Student: The target is a bacterial antitoxin SocA-like Panacea domain-containing protein, possibly just one domain of it. The site is mostly helical, with neighbouring loops, and the binder is a nanobody.

Target sequence: MLTSLDVAEYFISMQTDDAGDAISNLKLQKLLYYAQGYSLALRDGPLFNDDFQAWEHGPVIPAIYRRFSKYRSGAIPKPENFSLKKYSAEEREFLDDIYYTYGQFSAWALREMSHQTTPWKEAARNEIISRESMKQFFKTQVDNDQTQTIPNHC

Starting binder: DVQLQESGGGSVQAGGSLTLSCTASGLVYRILLMGWYRQAPGKERELIATIVGGTITYYKDSVQGRFIITRDNTGDNTKSTVTLQMNRLKPEDTAVYYCNTIELRGGQSTWGQGTRVTVSS

A model of the two together, with the target as the first chain:
């Protein structure tokens, strides 16, 4: 299982030198939120074990926030020794899809979008956002397939 | 592959309203990102409104409160229709409007041909 830092470094590694592609701490937290939410909905399990808290500016993993707080609102530098070896092909495809979908938005836009999600809205401020509420919400956000739980005979 | 069809453009007086439509066909069961861009003459194409997954929206500040993006989920799963209700139109809203969609796994981005909106004073 990946750590939240593994996923964070993956997204940070994808940013380009273009100013519009910069990943700040705020933007990173939102990308992590969407990655975990869609993992719970589409992959039938969490991508990492950390929980999100419902902060004023949206969902945050506190340990990751503190890890990158020294960059304030600026772009987080790419990891020096980044390697794709720890990521399976399926994991890379999934993370790329999240990045291509959400990476085009500014940190502020992603914040505003996260405020529309039920898990953030219904959690008390600064309290843990439950994985069950994330799973239930993000299942409604995919086109689907709400009947795909019954095994076929073999 | 995904096919996009825009419609609903036209000419209107300032203060008027128009509704743009975008129908996407050939969709796969994934996260749907559908959005509206516009391009005024001599300017770069800009994202003005997006709907992700059917309920989450983004609006550029210049259209916030005047434009409303919605997704019609009553069709079959091979088509999706997204509308842009444009109210209190200004001459500055004059542009060609384009819709776009990206599937999570496919990463496919296919531009429609655009629909022209002209707002006269």
């Amino acid at each position: 299982m990946l750590t939240s830092l593994d996923v964070a470094e993956y997204f940070i590694s994808m940013q380009t030198d273009d100013a519009g592609d910069a990943i700040s701490n705020l933007k990173l937290q939102k990308l992590l939120y969407y990655a975990q939410g869609y993992s719970l909905a589409l992959r039938d399990g969490p991508l990492f074990n950390d929980d999100f808290q419902a902060w004023e500016h949206g969902p945050v993993i506190p340990a990751i926030y503190r890890r990158f707080s020294k960059y304030r609102s600026g772009a987080i530098p790419k990891p020096e020794n980044f390697s794709l070896k720890k990521y399976s092909a399926e994991e890379r495809e999934f993370l790329d899809d999240i990045y291509y979908t959400y990476g085009q938005f500014s940190a502020w836009a992603l914040r505003e979008m996260s405020h529309q999600t039920t898990p953030w809205k219904e959690a008390a401020r600064n309290e843990i956002i439950s994985r069950e509420s994330m799973k239930q919400f993000f299942k409604t956000q995919v086109d689907n397939d709400q009947t795909q739980t019954i095994p076929n005979h073999c | 592959d995904v096919q996009l069809q825009e419609s609903g453009g036209g000419s209107v007086q300032a203060g008027g309203s128009l509704t743009l439509s975008c129908t996407a066909s050939g969709l796969v069961y994934r996260i749907l990102l559908m959005g509206w861009y516009r391009q005024a003459p001599g300017k770069e194409r800009e994202l003005i409104a997006t709907i992700v997954g059917g309920t989450i929206t983004y609006y550029k500040d210049s259209v916030q409160g005047r434009f409303i993006i919605t997704r019609d989920n009553t069709g079959d799963n091979t088509k999706s229709t997204v509308t842009l209700q444009m109210n209190r139109l200004k001459p500055e809203d004059t542009a060609v409007y384009y819709c776009n969609t990206i599937e999570l796994r496919g990463g496919q981005s296919t531009w429609g041909q655009g629909t022209r909106v002209t707002v006269s004073s």

How do they meet?

Tutor: Every structure and outcome here reflects a computer model's view of the interface, with nothing measured in a lab. Numbering runs sequentially along each chain, without an antibody scheme.

In the binder's CDR1 loop, I31 rests against target Y38 and L42, and L33 against T101 and F105. In CDR2, I56 meets target M113, Q116 and F137, while T55 hydrogen-bonds to Q141. In CDR3, L104 lies against target D97 and I98. Each trial changes the best binder so far, called the reference.

Student: How would you categorise V28T with E103D: affinity-enhancing, reducing or neutral?

Tutor: Predicted affinity-neutral, so the reference stays. Neither position holds a steady contact before or after. The binder shifts, its R105 gaining a salt bridge to target D97 while some contacts with target Q104 and F105 go, perhaps an even trade.

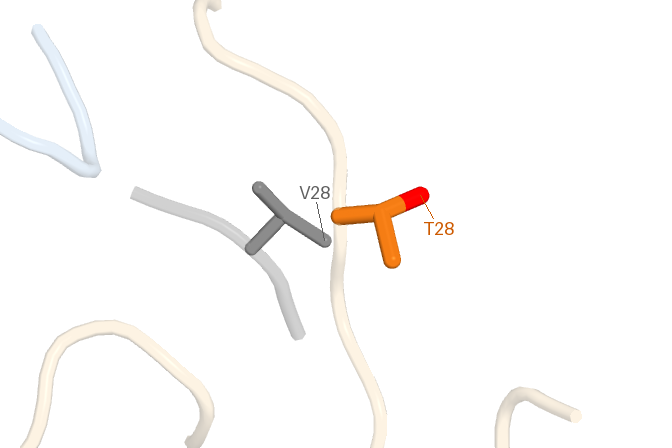
V28T, with no target residue near enough to draw; close-ups show old side chains gray, new ones orange and target residues blue. Only one of the repeated predictions is pictured each time, with dashes for its possible hydrogen bonds; the description keeps to bonds found in a majority of the models.

Student: Do R30H, G53N and T57Q improve binding?

Tutor: No, predicted binding is far worse. Binder H30 touches target V142 but lacks the arginine's backbone hydrogen bond to D143. Binder N53 adds a bond to the backbone of target Q141, and position 57 keeps its backbone bond to Q116. The lost bond or crowding at 53 may be responsible.

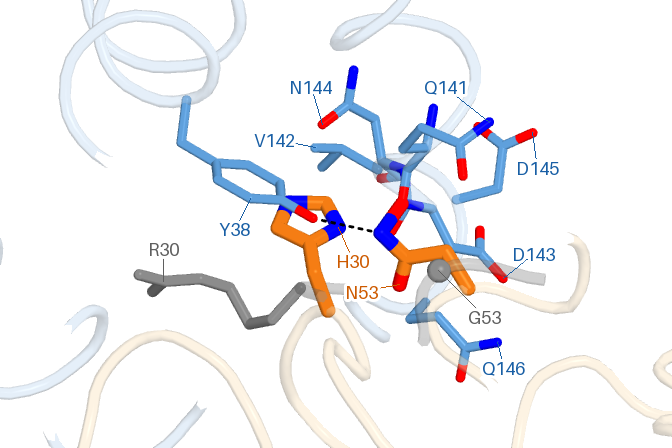
R30H and G53N near target Y38, Q141, V142 and D143.

Student: Do L32R and L33D make the binder stickier?

Tutor: No, far less sticky in the prediction, with no reliable placement on the target. Binder L32 has no steady contact in the reference, but L33 lies against target T101 and F105. A carboxylate probably suits that aromatic surface poorly, though the arginine could also contribute.

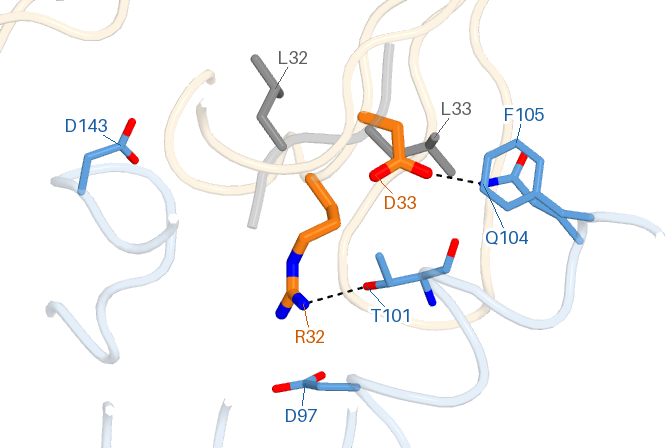
L32R and L33D near target D97, T101, Q104 and F105.

Student: What's the effect of I31L, G53S and T57N?

Tutor: Negative, and strongly so, as modelled. Binder L31 keeps target Y38 but loses L42. Binder S53 hydrogen-bonds to target Y38 and touches Q141, while position 57 retains its backbone bond. Again, a new hydrogen bond from 53 fails to rescue the combination.

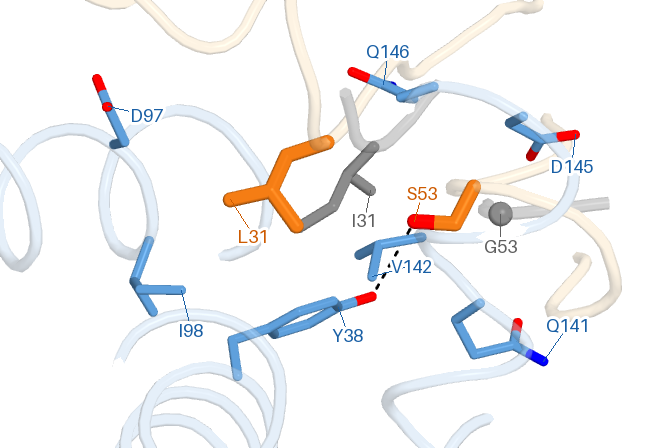
I31L and G53S near target Y38, I98 and Q141.

Student: Would T55S with I56L count as affinity-maturing?

Tutor: Yes, predicted affinity matures, and both changes enter the reference. Binder S55 keeps the hydrogen bond to target Q141 and adds one through its backbone, as does binder G54. Position 56 still meets target M113 and F137, exchanging Q116 for T117. The pose shifts, shedding some contacts with target Q104 and F105. Better backbone bonding plausibly outweighs that, though neither change can be credited alone.

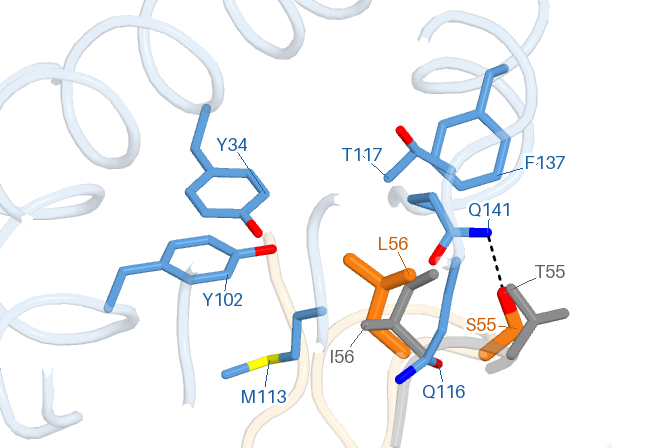
T55S and I56L near target M113, T117, F137 and Q141.

Student: Which category fits Q108R with S109T?

Tutor: Affinity-reducing, by prediction. Neither position touches the target steadily in either version. The binder moves, with L32 replacing I31 against target Y38 and binder V52 leaving target M113. These contacts don't clearly explain the decline.

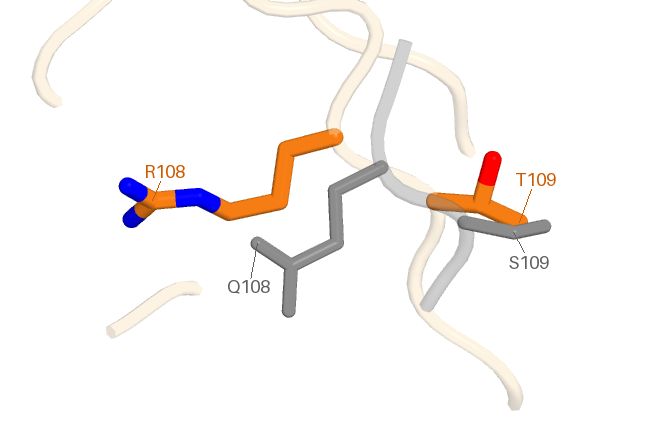
Q108R and S109T, overlaid, with no target residue near enough to draw.

Student: Is binding improved by R30Y, I31V and L104N?

Tutor: No, it is predicted to be far worse, and no dependable pose emerges. In the reference, binder R30 touches target L42, forms a salt bridge with D97 and bonds to the backbone of D143. Binder I31 meets target Y38, and binder L104 meets D97. Removing the charge while trimming hydrophobic surface may cost too much at once.

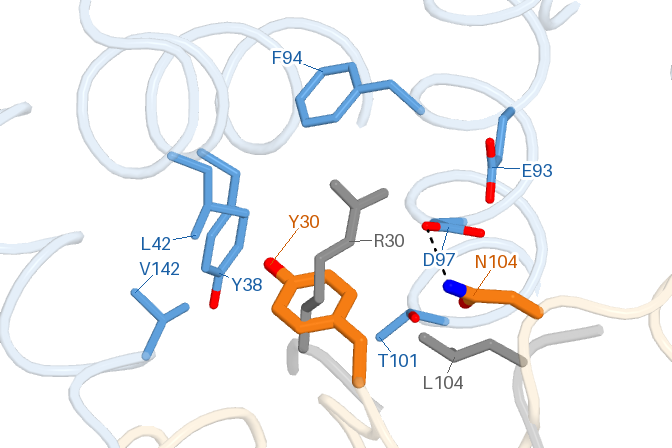
R30Y and L104N near target Y38, L42, F94 and D97.

Student: Is the binder stickier with Y29E and G53T?

Tutor: No, it is expected to be much less sticky. Position 29 has no steady contact either way. Binder T53 presses on and hydrogen-bonds to target Y38 and Q141, which glycine only grazes. But the pose shifts, and binder R105 loses a salt bridge to target E93. A side chain at 53 may disturb the seating.

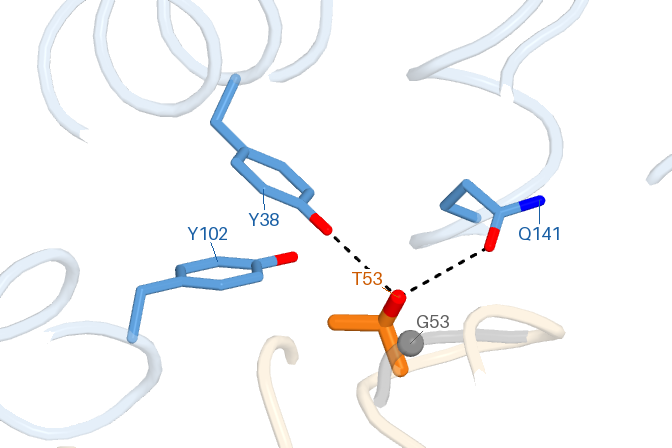
G53T near target Y38, Y102 and Q141.

Student: What's the effect of Y58R with L104K?

Tutor: Strongly negative in the model, which finds no convincing pose. In the reference, binder Y58 rests on target A109 and binder L104 on target D97. Lysine beside aspartate sounds attractive, but the surroundings are partly hydrophobic, and burying either new charge could be costly.

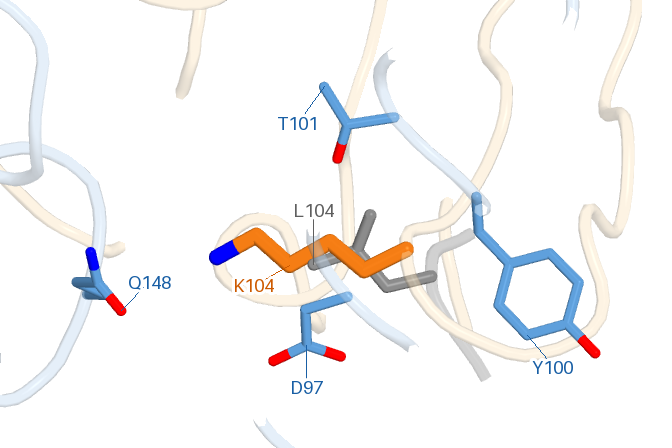
L104K overlaid on the earlier pose, near target D97, Y100, T101 and Q148.

Student: Do Y29L and L56A mature affinity?

Tutor: No, they sharply erode predicted affinity. Position 29 still lacks steady contact, while binder A56 loses leucine's hold on target M113, T117 and F137, and the binder shifts. Alanine is probably too short to fill this largely hydrophobic patch.

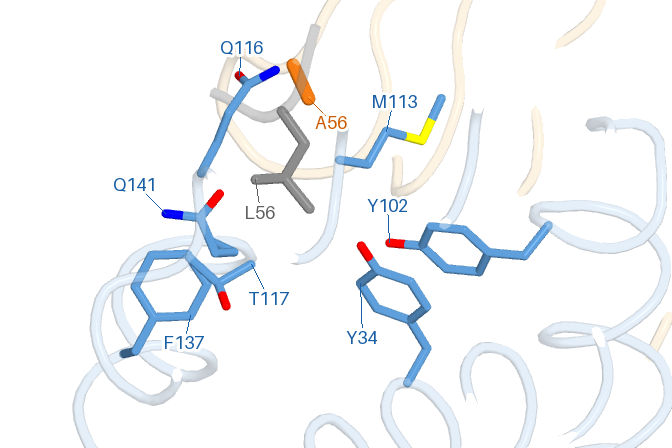
L56A near target M113, T117 and F137.

Student: How do you classify Y29M with R30T?

Tutor: Strongly affinity-reducing, as computed. Binder M29 finds no steady partner. Binder T30 only brushes the target loop around D143, giving up arginine's backbone bond there, its D97 salt bridge and its L42 contact. Those losses may matter, as may a shift that costs binder S55 its backbone bond to target Q141.

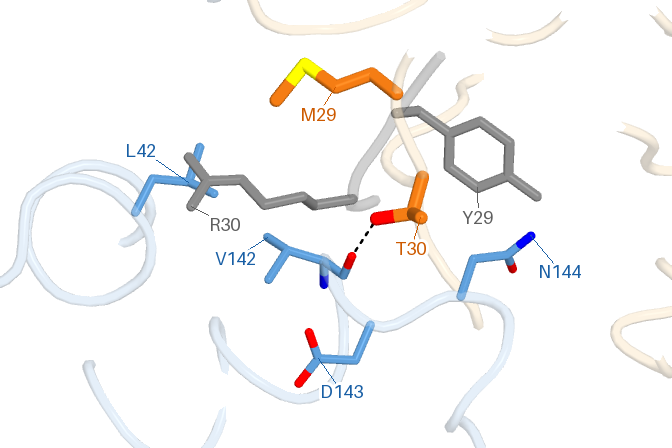
R30T and Y29M, overlaid, near target L42, V142, D143 and N144.

Student: Do I31G and G53R improve binding?

Tutor: No, modelled binding is far worse, with no trustworthy pose. Glycine at 31 removes the side chain that meets target Y38, and arginine at 53 may crowd target Y38 and Q141. Every replacement of binder G53 so far fares badly, though always alongside other changes.

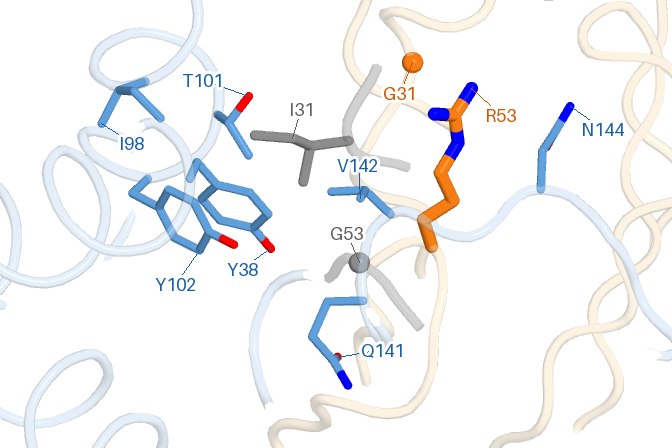
G53R and I31G near target Y38, I98, Y102 and Q141.

Student: Do L27T, Y29F and I31F make it stickier?

Tutor: No, far less sticky, the model suggests. Positions 27 and 29 remain without steady contacts. Binder F31 extends beyond target Y38 to L42, D97, I98 and T101, but binder V52 and L56 both lose target M113. The ring may gain its contacts at the expense of CDR2's fit.

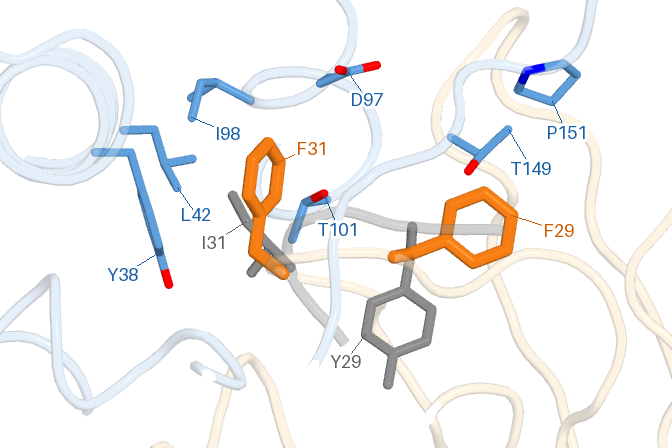
I31F and Y29F near target Y38, L42, D97, I98 and T101.

Student: What do G54K and L104W do to binding?

Tutor: Positive, by prediction, and both join the reference. Where leucine touches only target D97, binder W104 spreads across target Y38, L42, F94, D97 and I98, a mostly hydrophobic surface that seems suited to a broad ring. Binder K54 keeps the backbone bond to target Q141, lies against that residue and adds a salt bridge to D143. The pose adjusts, with binder L32 replacing I31 against target Y38. Either change, or both, could supply the gain.

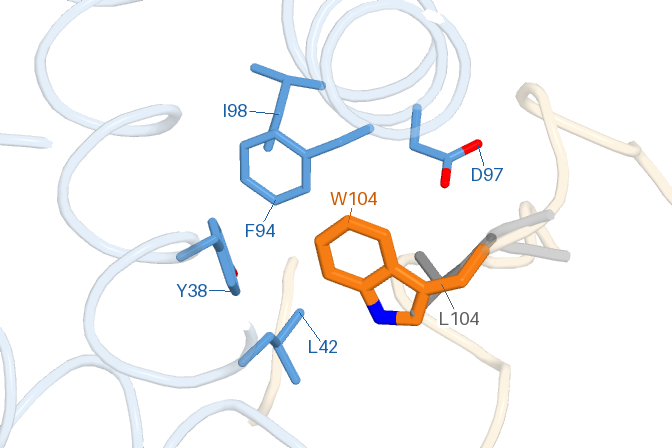
L104W, overlaid, near target Y38, L42, F94, D97 and I98.

Student: Would I102S with G106L be affinity-maturing?

Tutor: No, computed affinity erodes. Binder S102 loses isoleucine's light touch on target Y100, T101 and Q104, while position 106 keeps its backbone bond to target D97. Binder W104 also loses target F94, so CDR3 may sit less snugly.

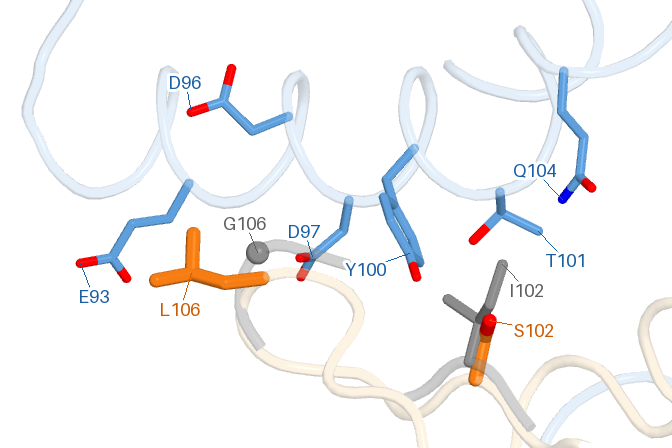
G106L and I102S near target D97, Y100, T101 and Q104.

Student: How would you categorise Y29S, L56I and E103L?

Tutor: Predicted affinity-enhancing, and all three carry forward. Binder S29 keeps target D143 but drops D145. Binder I56 holds target T117 and F137 and exchanges Q116 for M113. Position 103 only grazes target D97 either way. Meeting the methionine or removing a negative charge near that aspartate might help, but the trial doesn't separate them, and binder G106 and G107 lose backbone bonds to target D97.

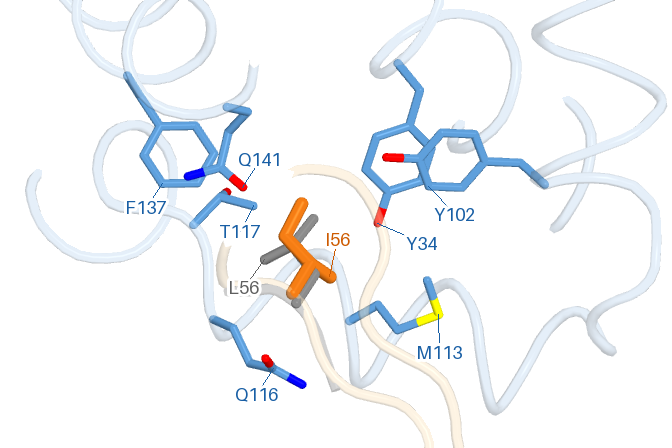
L56I near target M113, Q116, T117 and F137.

Student: Does S55T with G107S improve binding?

Tutor: No, the prediction is roughly neutral, so the reference stands. Binder T55 makes the same bonds to target Q141 as serine, suggesting that either hydroxyl side chain serves. Position 107 loses only a glancing contact with target Y100.

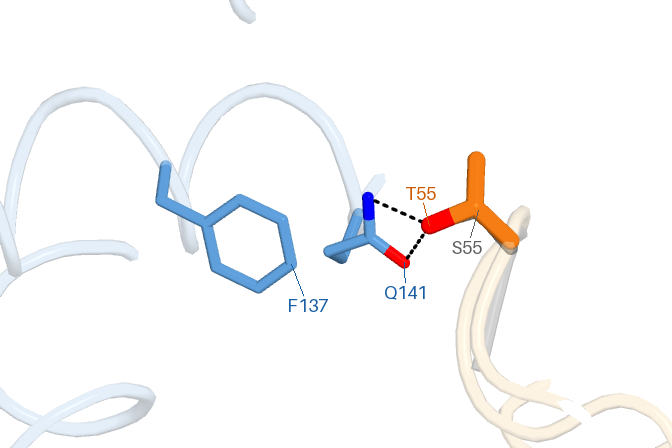
S55T near target F137 and Q141.

Student: Do S29A and T50I make the binder stickier?

Tutor: No, it is modelled as far less sticky. Binder A29 loses target D143, while I50 settles against target F105, which threonine hardly reaches. The binder shifts, pulling its L32 off target Y38 and T101, and its L33 off T101. The new contact probably cannot repay that disruption of CDR1.

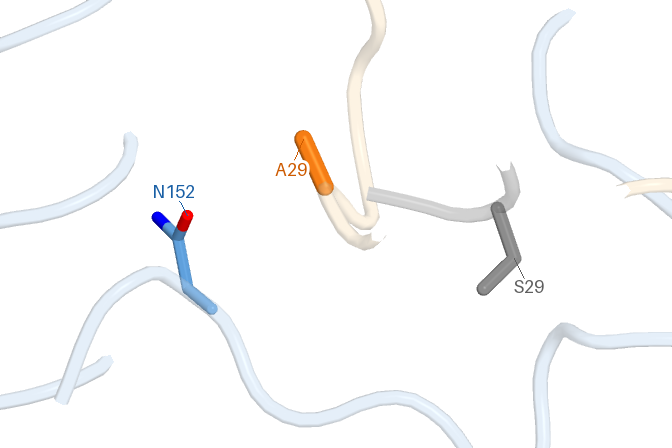
S29A, overlaid, near target N152.

Student: Which design is best overall?

Tutor: The one from trial 16, carrying Y29S, G54K, T55S, E103L and L104W, with position 56 back at isoleucine. Its predicted binding is far better than the starting binder's, and its interface is modelled confidently.

Final binder: DVQLQESGGGSVQAGGSLTLSCTASGLVSRILLMGWYRQAPGKERELIATIVGKSITYYKDSVQGRFIITRDNTGDNTKSTVTLQMNRLKPEDTAVYYCNTILWRGGQSTWGQGTRVTVSS

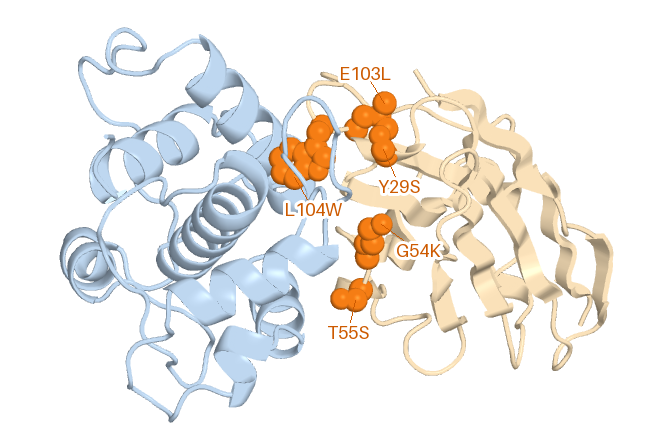
The final complex, with the target pale blue, the binder pale orange and side chains that differ from the start as orange spheres.

Student: What does this target want from a binder?

Tutor: The predictions favor a broad aromatic at binder 104, against target Y38, L42, F94 and I98, and isoleucine or leucine at 56, against target M113, T117 and F137. Binder L32, L33, L47, V52 and Y58 provide hydrophobic cover around target T101, Y102 and F105.

For polar contacts, they favor lysine at binder 54 beside target D143, serine or threonine at 55 for target Q141, and backbone bonds from 54, 55 and 57 to target Q141 and Q116.

They argue against replacing binder G53, shrinking 56 to alanine, enlarging 31 to phenylalanine, or putting charges at 33, 58 or 104. Because the changes come in groups, these preferences are inferences. Throughout, the predictions favor preserving the fit of all three loops over adding contacts at a single residue.